Biochemist: One leucine on the target has side chains from both antibody chains gathered around it. The target is ThiS, a bacterial sulfur carrier protein: MKVVINGKSKEIPQDISVKALLEEMGLGRDGVAVAVNRKVVPKSKHLTTGIPDGATIEVIRAVGGG

The binder is an antibody Fv, starting as: VH: QVQLQQSGSELVRPGASVKLSCKASGYTSTSSLMHWVKQRPGQGLEWIGTILLNPRKAYYDEKFKNKATLTVDTSSSTAFMQLSSLTSEDSAVYFCTRVTMTTDDKPLYMYWGQGTLVTVSA VL: QAVVTQESALTTSPGETVTLTCRSSTGAITKDHDVNWVQEKPDHFFTGLIGDTSNRIPGVPARFSGSLIGHKAALTITGAQTEDESVYFCALMLDSDWVFGGGTKLTVL

Structural biologist: That is Leu47. Every structure and outcome here is computed, and none has been measured. Numbering runs sequentially along each chain. Antibody residues are marked heavy or light, and the rest are the target's.

Biochemist: Each step builds on the best design so far, the reference. We begin with heavy Ser31 to Asn, heavy Asp104 to Leu and light Asp32 to Asn. What do the old residues touch?

Structural biologist: Heavy Ser31 rests on Asp15 and heavy Asp104 on Lys39, while light Asp32 meets Pro42 and makes a backbone hydrogen bond with Ser44. The variant ranks lower, with no reliable pose. Removing two acids beside a lysine-rich surface may hurt, but no substitution is isolated.

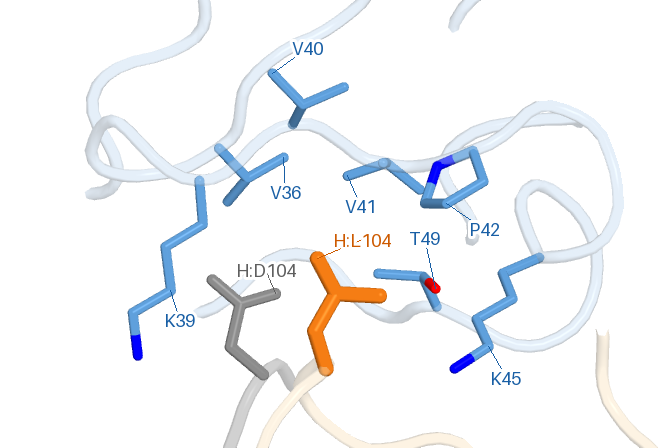
Heavy Asp104 to Leu near Lys39 and Lys45, with the old side chain gray, the new one orange and target residues blue. The close-ups each come from a single predicted structure, whose polar contacts are dashed; the text follows the consensus of the predictions, so the two can differ.

Biochemist: What about heavy Thr30 to Asn, heavy Leu33 to Asp and light Met93 to Glu?

Structural biologist: Heavy Thr30 hydrogen-bonds to Asp15, heavy Leu33 covers Leu47 and Thr48, and light Met93 lies against Ser44 and Leu47. This is a predicted loss, and the pose is uncertain. Charges probably make poor partners for the nonpolar Leu47.

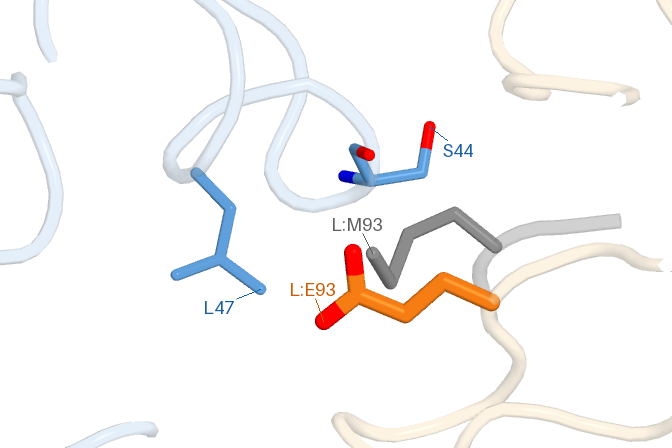
Light Met93 to Glu, beside Ser44 and Leu47.

Biochemist: And heavy Met101 to His, alone?

Structural biologist: The methionine, in CDR-H3, lies across Ser17 and Thr48. Histidine ranks lower and cannot be placed with confidence. A rigid, polar ring may fit badly where a flexible, nonpolar chain sat.

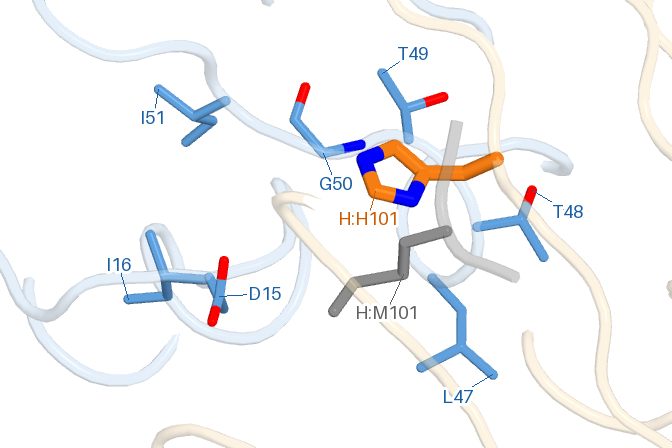
Heavy Met101 to His, near Asp15, Thr48 and Gly50.

Biochemist: Next come heavy Asp104 to Ile, light Asp52 to Pro and light Ser96 to Ala.

Structural biologist: Those residues touch Lys39, form a salt bridge with Lys45 and hydrogen-bond to Lys19, respectively. The result is a predicted loss without a dependable pose. Three lysines lose polar partners at once, which could explain it.

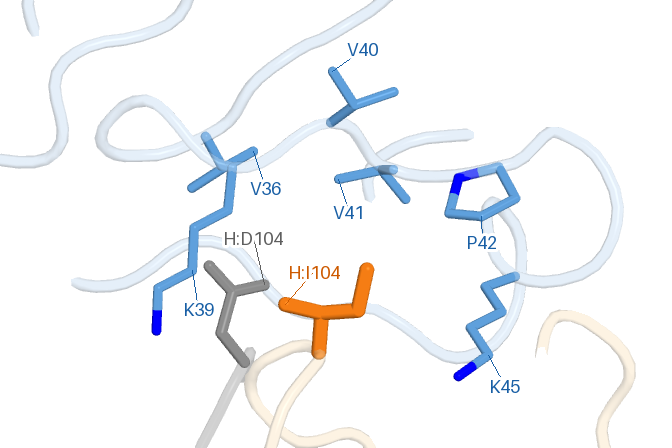
Heavy Asp104 to Ile, near Lys39, Val40 and Lys45.

Biochemist: How about heavy Tyr59 to Ser, light Asp32 to Thr and light Asp52 to Ala?

Structural biologist: Heavy Tyr59 spans Lys19, Glu23 and Leu47, hydrogen-bonding to Glu23. Light Asp32 meets Pro42 and Ser44, and light Asp52 pairs with Lys45. The design ranks lower and its pose is unresolved. Serine is probably too short to replace the ring, and alanine cannot form a salt bridge. We stay with the starting design.

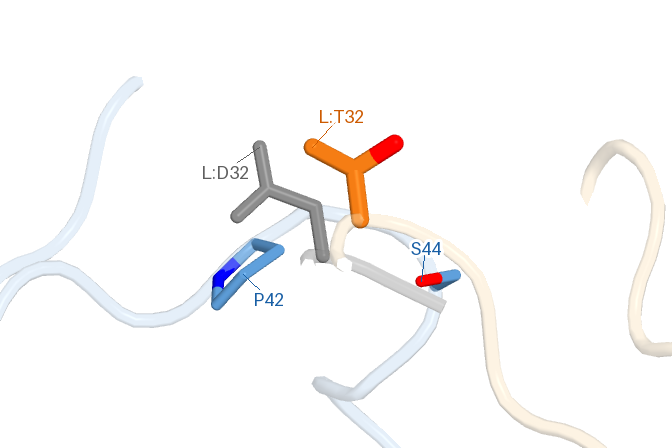
Light Asp32 to Thr, beside Pro42 and Ser44.

Biochemist: What does heavy Met101 to Leu do to that contact with Ser17 and Thr48?

Structural biologist: It brings a large predicted gain and becomes the reference. Leucine keeps both partners and adds Gly50. Light Asp34 gains a hydrogen bond to Thr48, although heavy Leu108 leaves Thr48 and light Met93 leaves Ser44. Given the histidine result, this spot seems to prefer an aliphatic side chain, and leucine may fit more snugly than methionine.

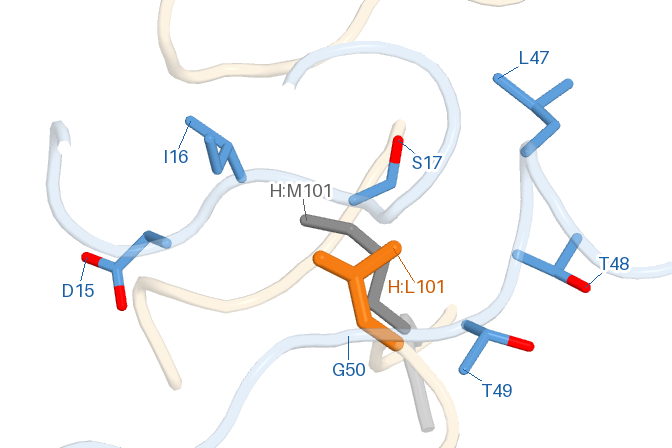
Heavy Met101 to Leu, among Ser17, Thr48 and Gly50.

Biochemist: And next door, heavy Thr102 to Gln?

Structural biologist: The threonine's backbone hydrogen-bonds to the backbones of Thr48 and Gly50. The ranking is essentially unchanged, so threonine stays. Glutamine makes the same bonds, presumably because they need only the main chain.

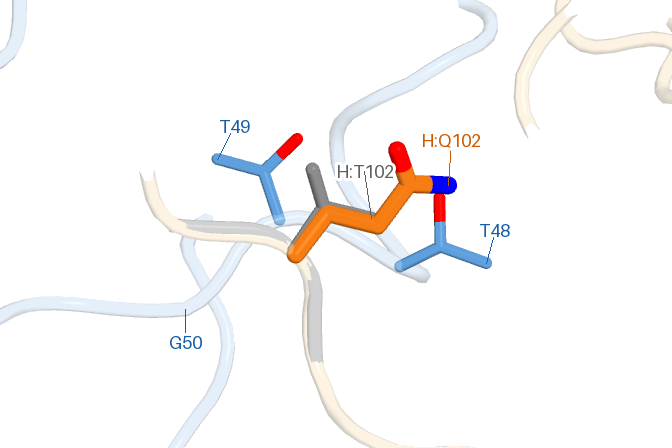
Heavy Thr102 to Gln, alongside Thr48, Thr49 and Gly50.

Biochemist: Over in CDR-H2, what about heavy Asn54 to Arg?

Structural biologist: Asparagine hydrogen-bonds to the backbone of Gln14. Arginine ranks lower. It trades that bond for contact with Pro13 and a salt bridge to Glu24. Its neighbors shift too: heavy Leu52 reaches Ala20, but heavy Ser31 loses a hydrogen bond to Asp15, heavy Leu33 leaves Thr48 and heavy Tyr59 leaves Leu47. The new charge pair apparently does not repay that disturbance.

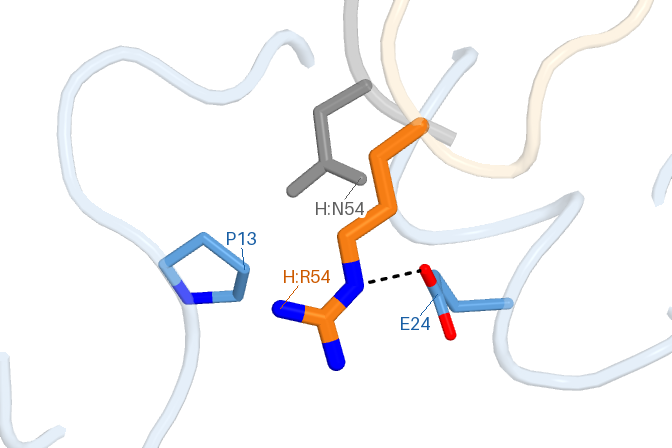
Heavy Asn54 to Arg near Pro13 and Glu24, with the old binder laid onto the new pose.

Biochemist: Suppose we take light Asp32 to Ser.

Structural biologist: The aspartate sits on Pro42, with its backbone bond to Ser44. Serine gives a predicted loss. It keeps both interactions, so the local contacts don't explain the drop. Farther off, heavy Ser31 loses its hydrogen bond to Asp15 and heavy Thr103 slips off Pro52.

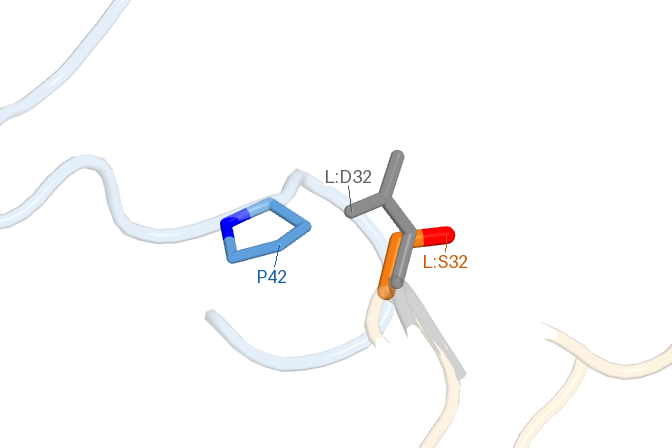
Light Asp32 to Ser, beside Pro42.

Biochemist: Then heavy Ser31 to Leu, heavy Tyr59 to Leu and light Asp32 to Glu?

Structural biologist: Heavy Ser31 hydrogen-bonds to Asp15, heavy Tyr59 spans Lys19, Glu23 and Leu47, and light Asp32 holds Pro42 and Ser44. This ranks far lower. Light Glu32 preserves its contacts, but heavy Leu31 finds no stable partner and heavy Leu59 only grazes Leu47. Heavy Leu33 also loses Thr48, and heavy Asn54 loses Gln14. The leucines, which lack hydroxyls, are the likelier causes.

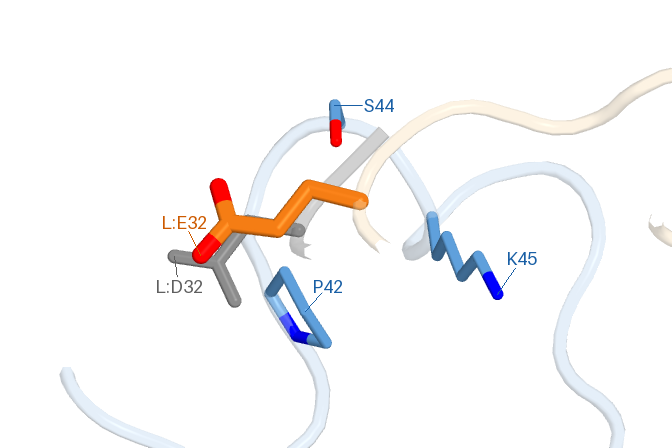
Light Asp32 to Glu, near Pro42, Ser44 and Lys45.

Biochemist: What happens with heavy Asp104 to Leu by itself?

Structural biologist: In the current reference, the aspartate forms a salt bridge with Lys39. The predicted loss is large, and no trustworthy pose emerges. Lys39 seems to need its acidic partner, which also fits the earlier combinations with leucine or isoleucine here.

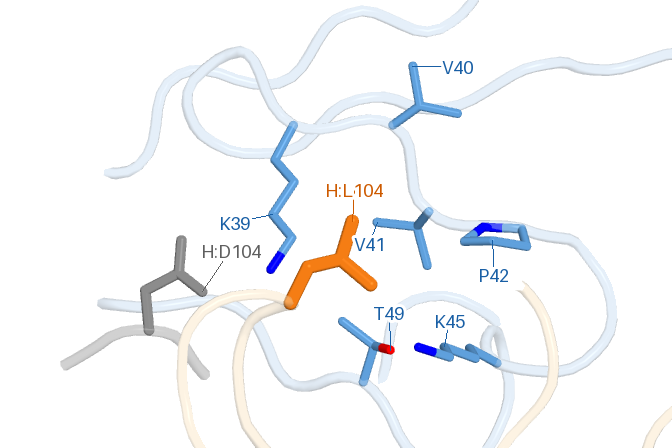
Heavy Asp104 to Leu near Lys39 and Lys45, with the variant laid onto the earlier design's pose.

Biochemist: Now heavy Leu101 to Phe, light Asp32 to Ser and light Asp95 to Ile.

Structural biologist: Heavy Leu101 touches Ser17, Thr48 and Gly50, light Asp32 meets Pro42 and Ser44, and light Asp95 pairs with Lys43. Together these rank much lower, with no settled pose. The ring may crowd its site, but a salt bridge also goes, and the serine was already unfavorable alone.

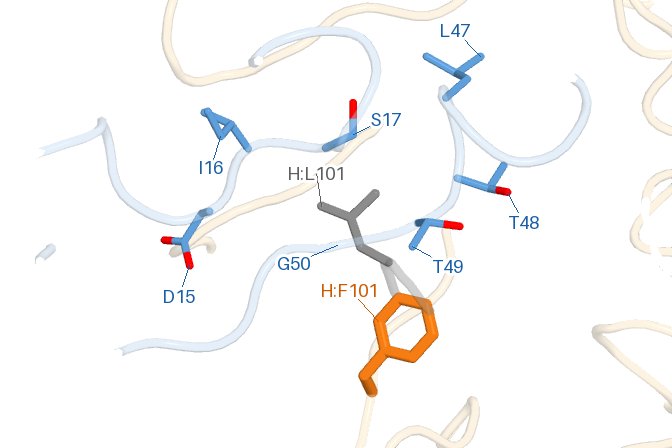
Heavy Leu101 to Phe near Ser17, Thr48 and Gly50, with the variant laid onto the earlier design's pose.

Biochemist: And heavy Pro55 to Val?

Structural biologist: The proline only brushes Ile16 and Ala20. Valine ranks higher and is carried forward. It settles against Pro13, while heavy Asn54 and heavy Leu101 both gain contact with Asp15. The branched side chain offers Pro13 a nonpolar surface, and losing proline's constraint may let the loop sit closer.

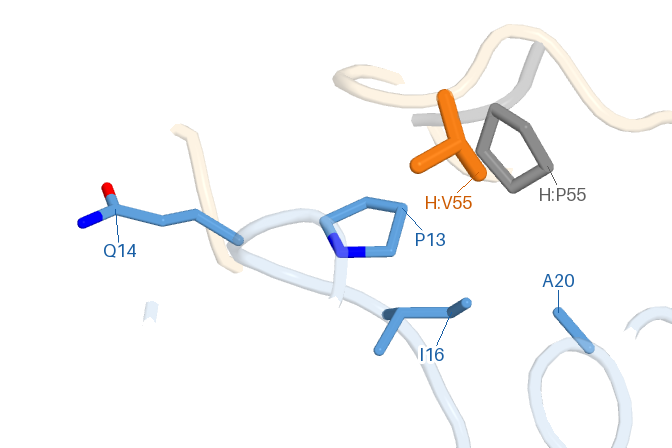
Heavy Pro55 to Val, near Pro13, Ile16 and Ala20.

Biochemist: What of heavy Thr30 to Lys, heavy Asn54 to Phe and light Asp34 to Glu?

Structural biologist: Heavy Thr30 hydrogen-bonds to Asp15, heavy Asn54 engages Gln14 and Asp15, and light Asp34 touches Lys45 and bonds to Thr48. They give a large predicted loss. Heavy Lys30 has no lasting contact, heavy Phe54 moves to Pro13, Ile16 and Glu24, and light Glu34 keeps Thr48 but loses Lys45. Heavy Ser29 and heavy Ser31 gain hydrogen bonds, yet packing at Ser17, Thr48 and Pro52 thins. As with arginine, bulk at heavy position 54 may displace the binder.

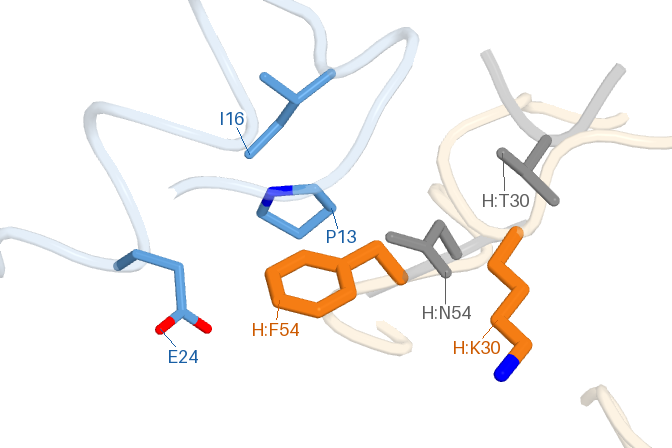
Heavy Asn54 to Phe and heavy Thr30 to Lys, with Pro13, Ile16 and Glu24 drawn and the old binder laid onto the new pose.

Biochemist: Consider heavy Leu33 to Trp, heavy Leu101 to His and light Lys31 to Trp.

Structural biologist: Both leucines touch Thr48, with heavy Leu101 also reaching Asp15, Ser17 and Gly50. Light Lys31 has a backbone hydrogen bond with Lys45. The variant ranks far lower and has no convincing pose. Histidine already fared poorly there, and the tryptophans may add crowding.

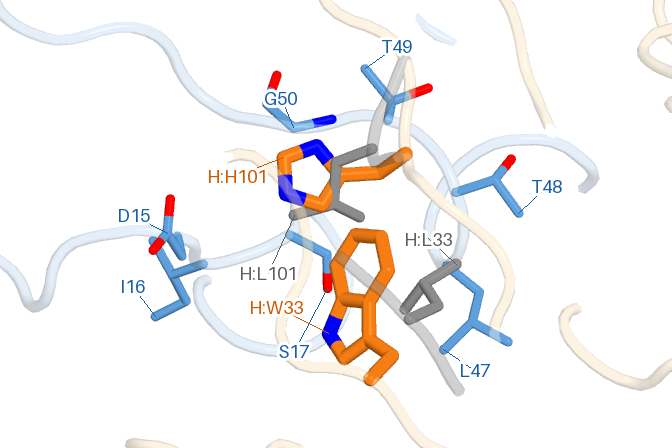
Heavy Leu101 to His and heavy Leu33 to Trp, near Ser17, Leu47 and Thr48.

Biochemist: How do heavy Ser31 to Asn, heavy Lys57 to His and heavy Thr103 to Ile fare?

Structural biologist: Beforehand, those residues touch Asp15, form a salt bridge with Glu23, and rest on Gly50 and Pro52, respectively. This is a predicted gain, and all three enter the reference. Heavy Asn31 adds a backbone hydrogen bond with Asp15, heavy His57 trades the salt bridge for packing against Ala20 and Glu24, and heavy Ile103 keeps the same partners. Isoleucine plausibly suits that nonpolar patch, but the credit cannot be divided.

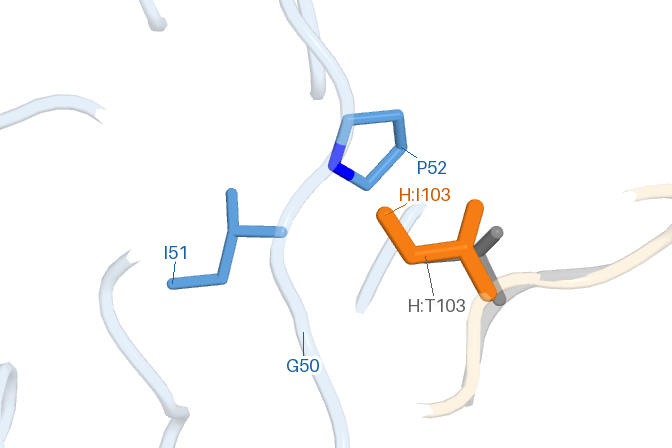
Heavy Thr103 to Ile, beside Gly50, Ile51 and Pro52.

Biochemist: And heavy Asn54 to Ser, heavy His57 to Arg and light Met93 to Phe?

Structural biologist: Heavy Asn54 holds Gln14 and Asp15, heavy His57 lies on Ala20 and Glu24, and light Met93 covers Ser44 and Leu47. The combination ranks much lower. Heavy Ser54 bonds to the backbone of Asp15 instead of Gln14, heavy Arg57 restores the Glu23 salt bridge, and light Phe93 keeps its partners. Other contacts with Asp15, Ser17 and Lys45 disappear, suggesting a looser fit with no single clear cause.

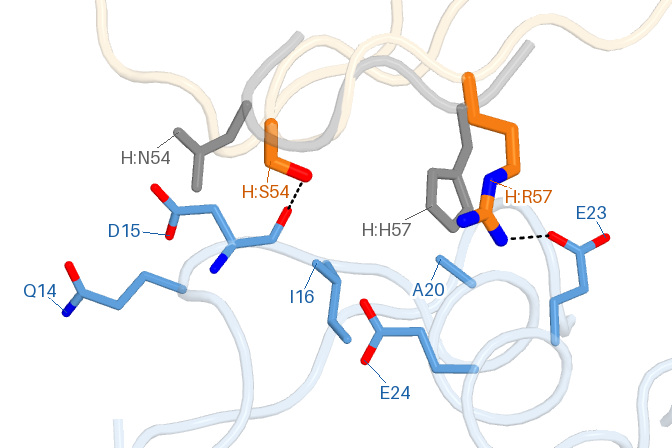
Heavy His57 to Arg and heavy Asn54 to Ser, near Gln14, Asp15, Glu23 and Glu24.

Biochemist: Which design comes out best overall?

Structural biologist: The one carrying heavy Asn31, Val55, His57, Leu101 and Ile103, with the light chain unchanged. It ranks far higher than the start, and its predicted interface is confident: VH: QVQLQQSGSELVRPGASVKLSCKASGYTSTNSLMHWVKQRPGQGLEWIGTILLNVRHAYYDEKFKNKATLTVDTSSSTAFMQLSSLTSEDSAVYFCTRVTLTIDDKPLYMYWGQGTLVTVSA VL: QAVVTQESALTTSPGETVTLTCRSSTGAITKDHDVNWVQEKPDHFFTGLIGDTSNRIPGVPARFSGSLIGHKAALTITGAQTEDESVYFCALMLDSDWVFGGGTKLTVL

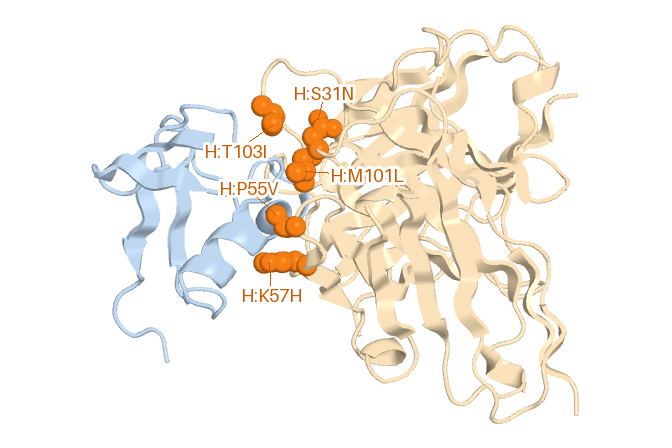
The final complex, with the target pale blue, the binder pale orange and side chains that differ from the start as orange spheres.

Biochemist: So what does this target want?

Structural biologist: The predictions favor aliphatic side chains at the center: leucine at heavy 101 against Ser17, Thr48 and Gly50, with heavy Leu33 on Thr48 and light Met93 on Leu47. Heavy position 102 contributes through its backbone. Heavy Val55 suits Pro13, and heavy Ile103 and His57 are supported only jointly with heavy Asn31.

Around that center, they favor modest polar residues at heavy 30, 31 and 54 facing Gln14 and Asp15, tyrosine at heavy 59, and acids near the lysines. The evidence is clearest for heavy Asp104 at Lys39, while light Asp52 at Lys45 changes only in combinations. Light position 32 also does best as aspartate.

They disfavor rings at heavy 101, bulk at heavy 54, charges against Leu47, and new salt bridges that come at the expense of the surrounding packing.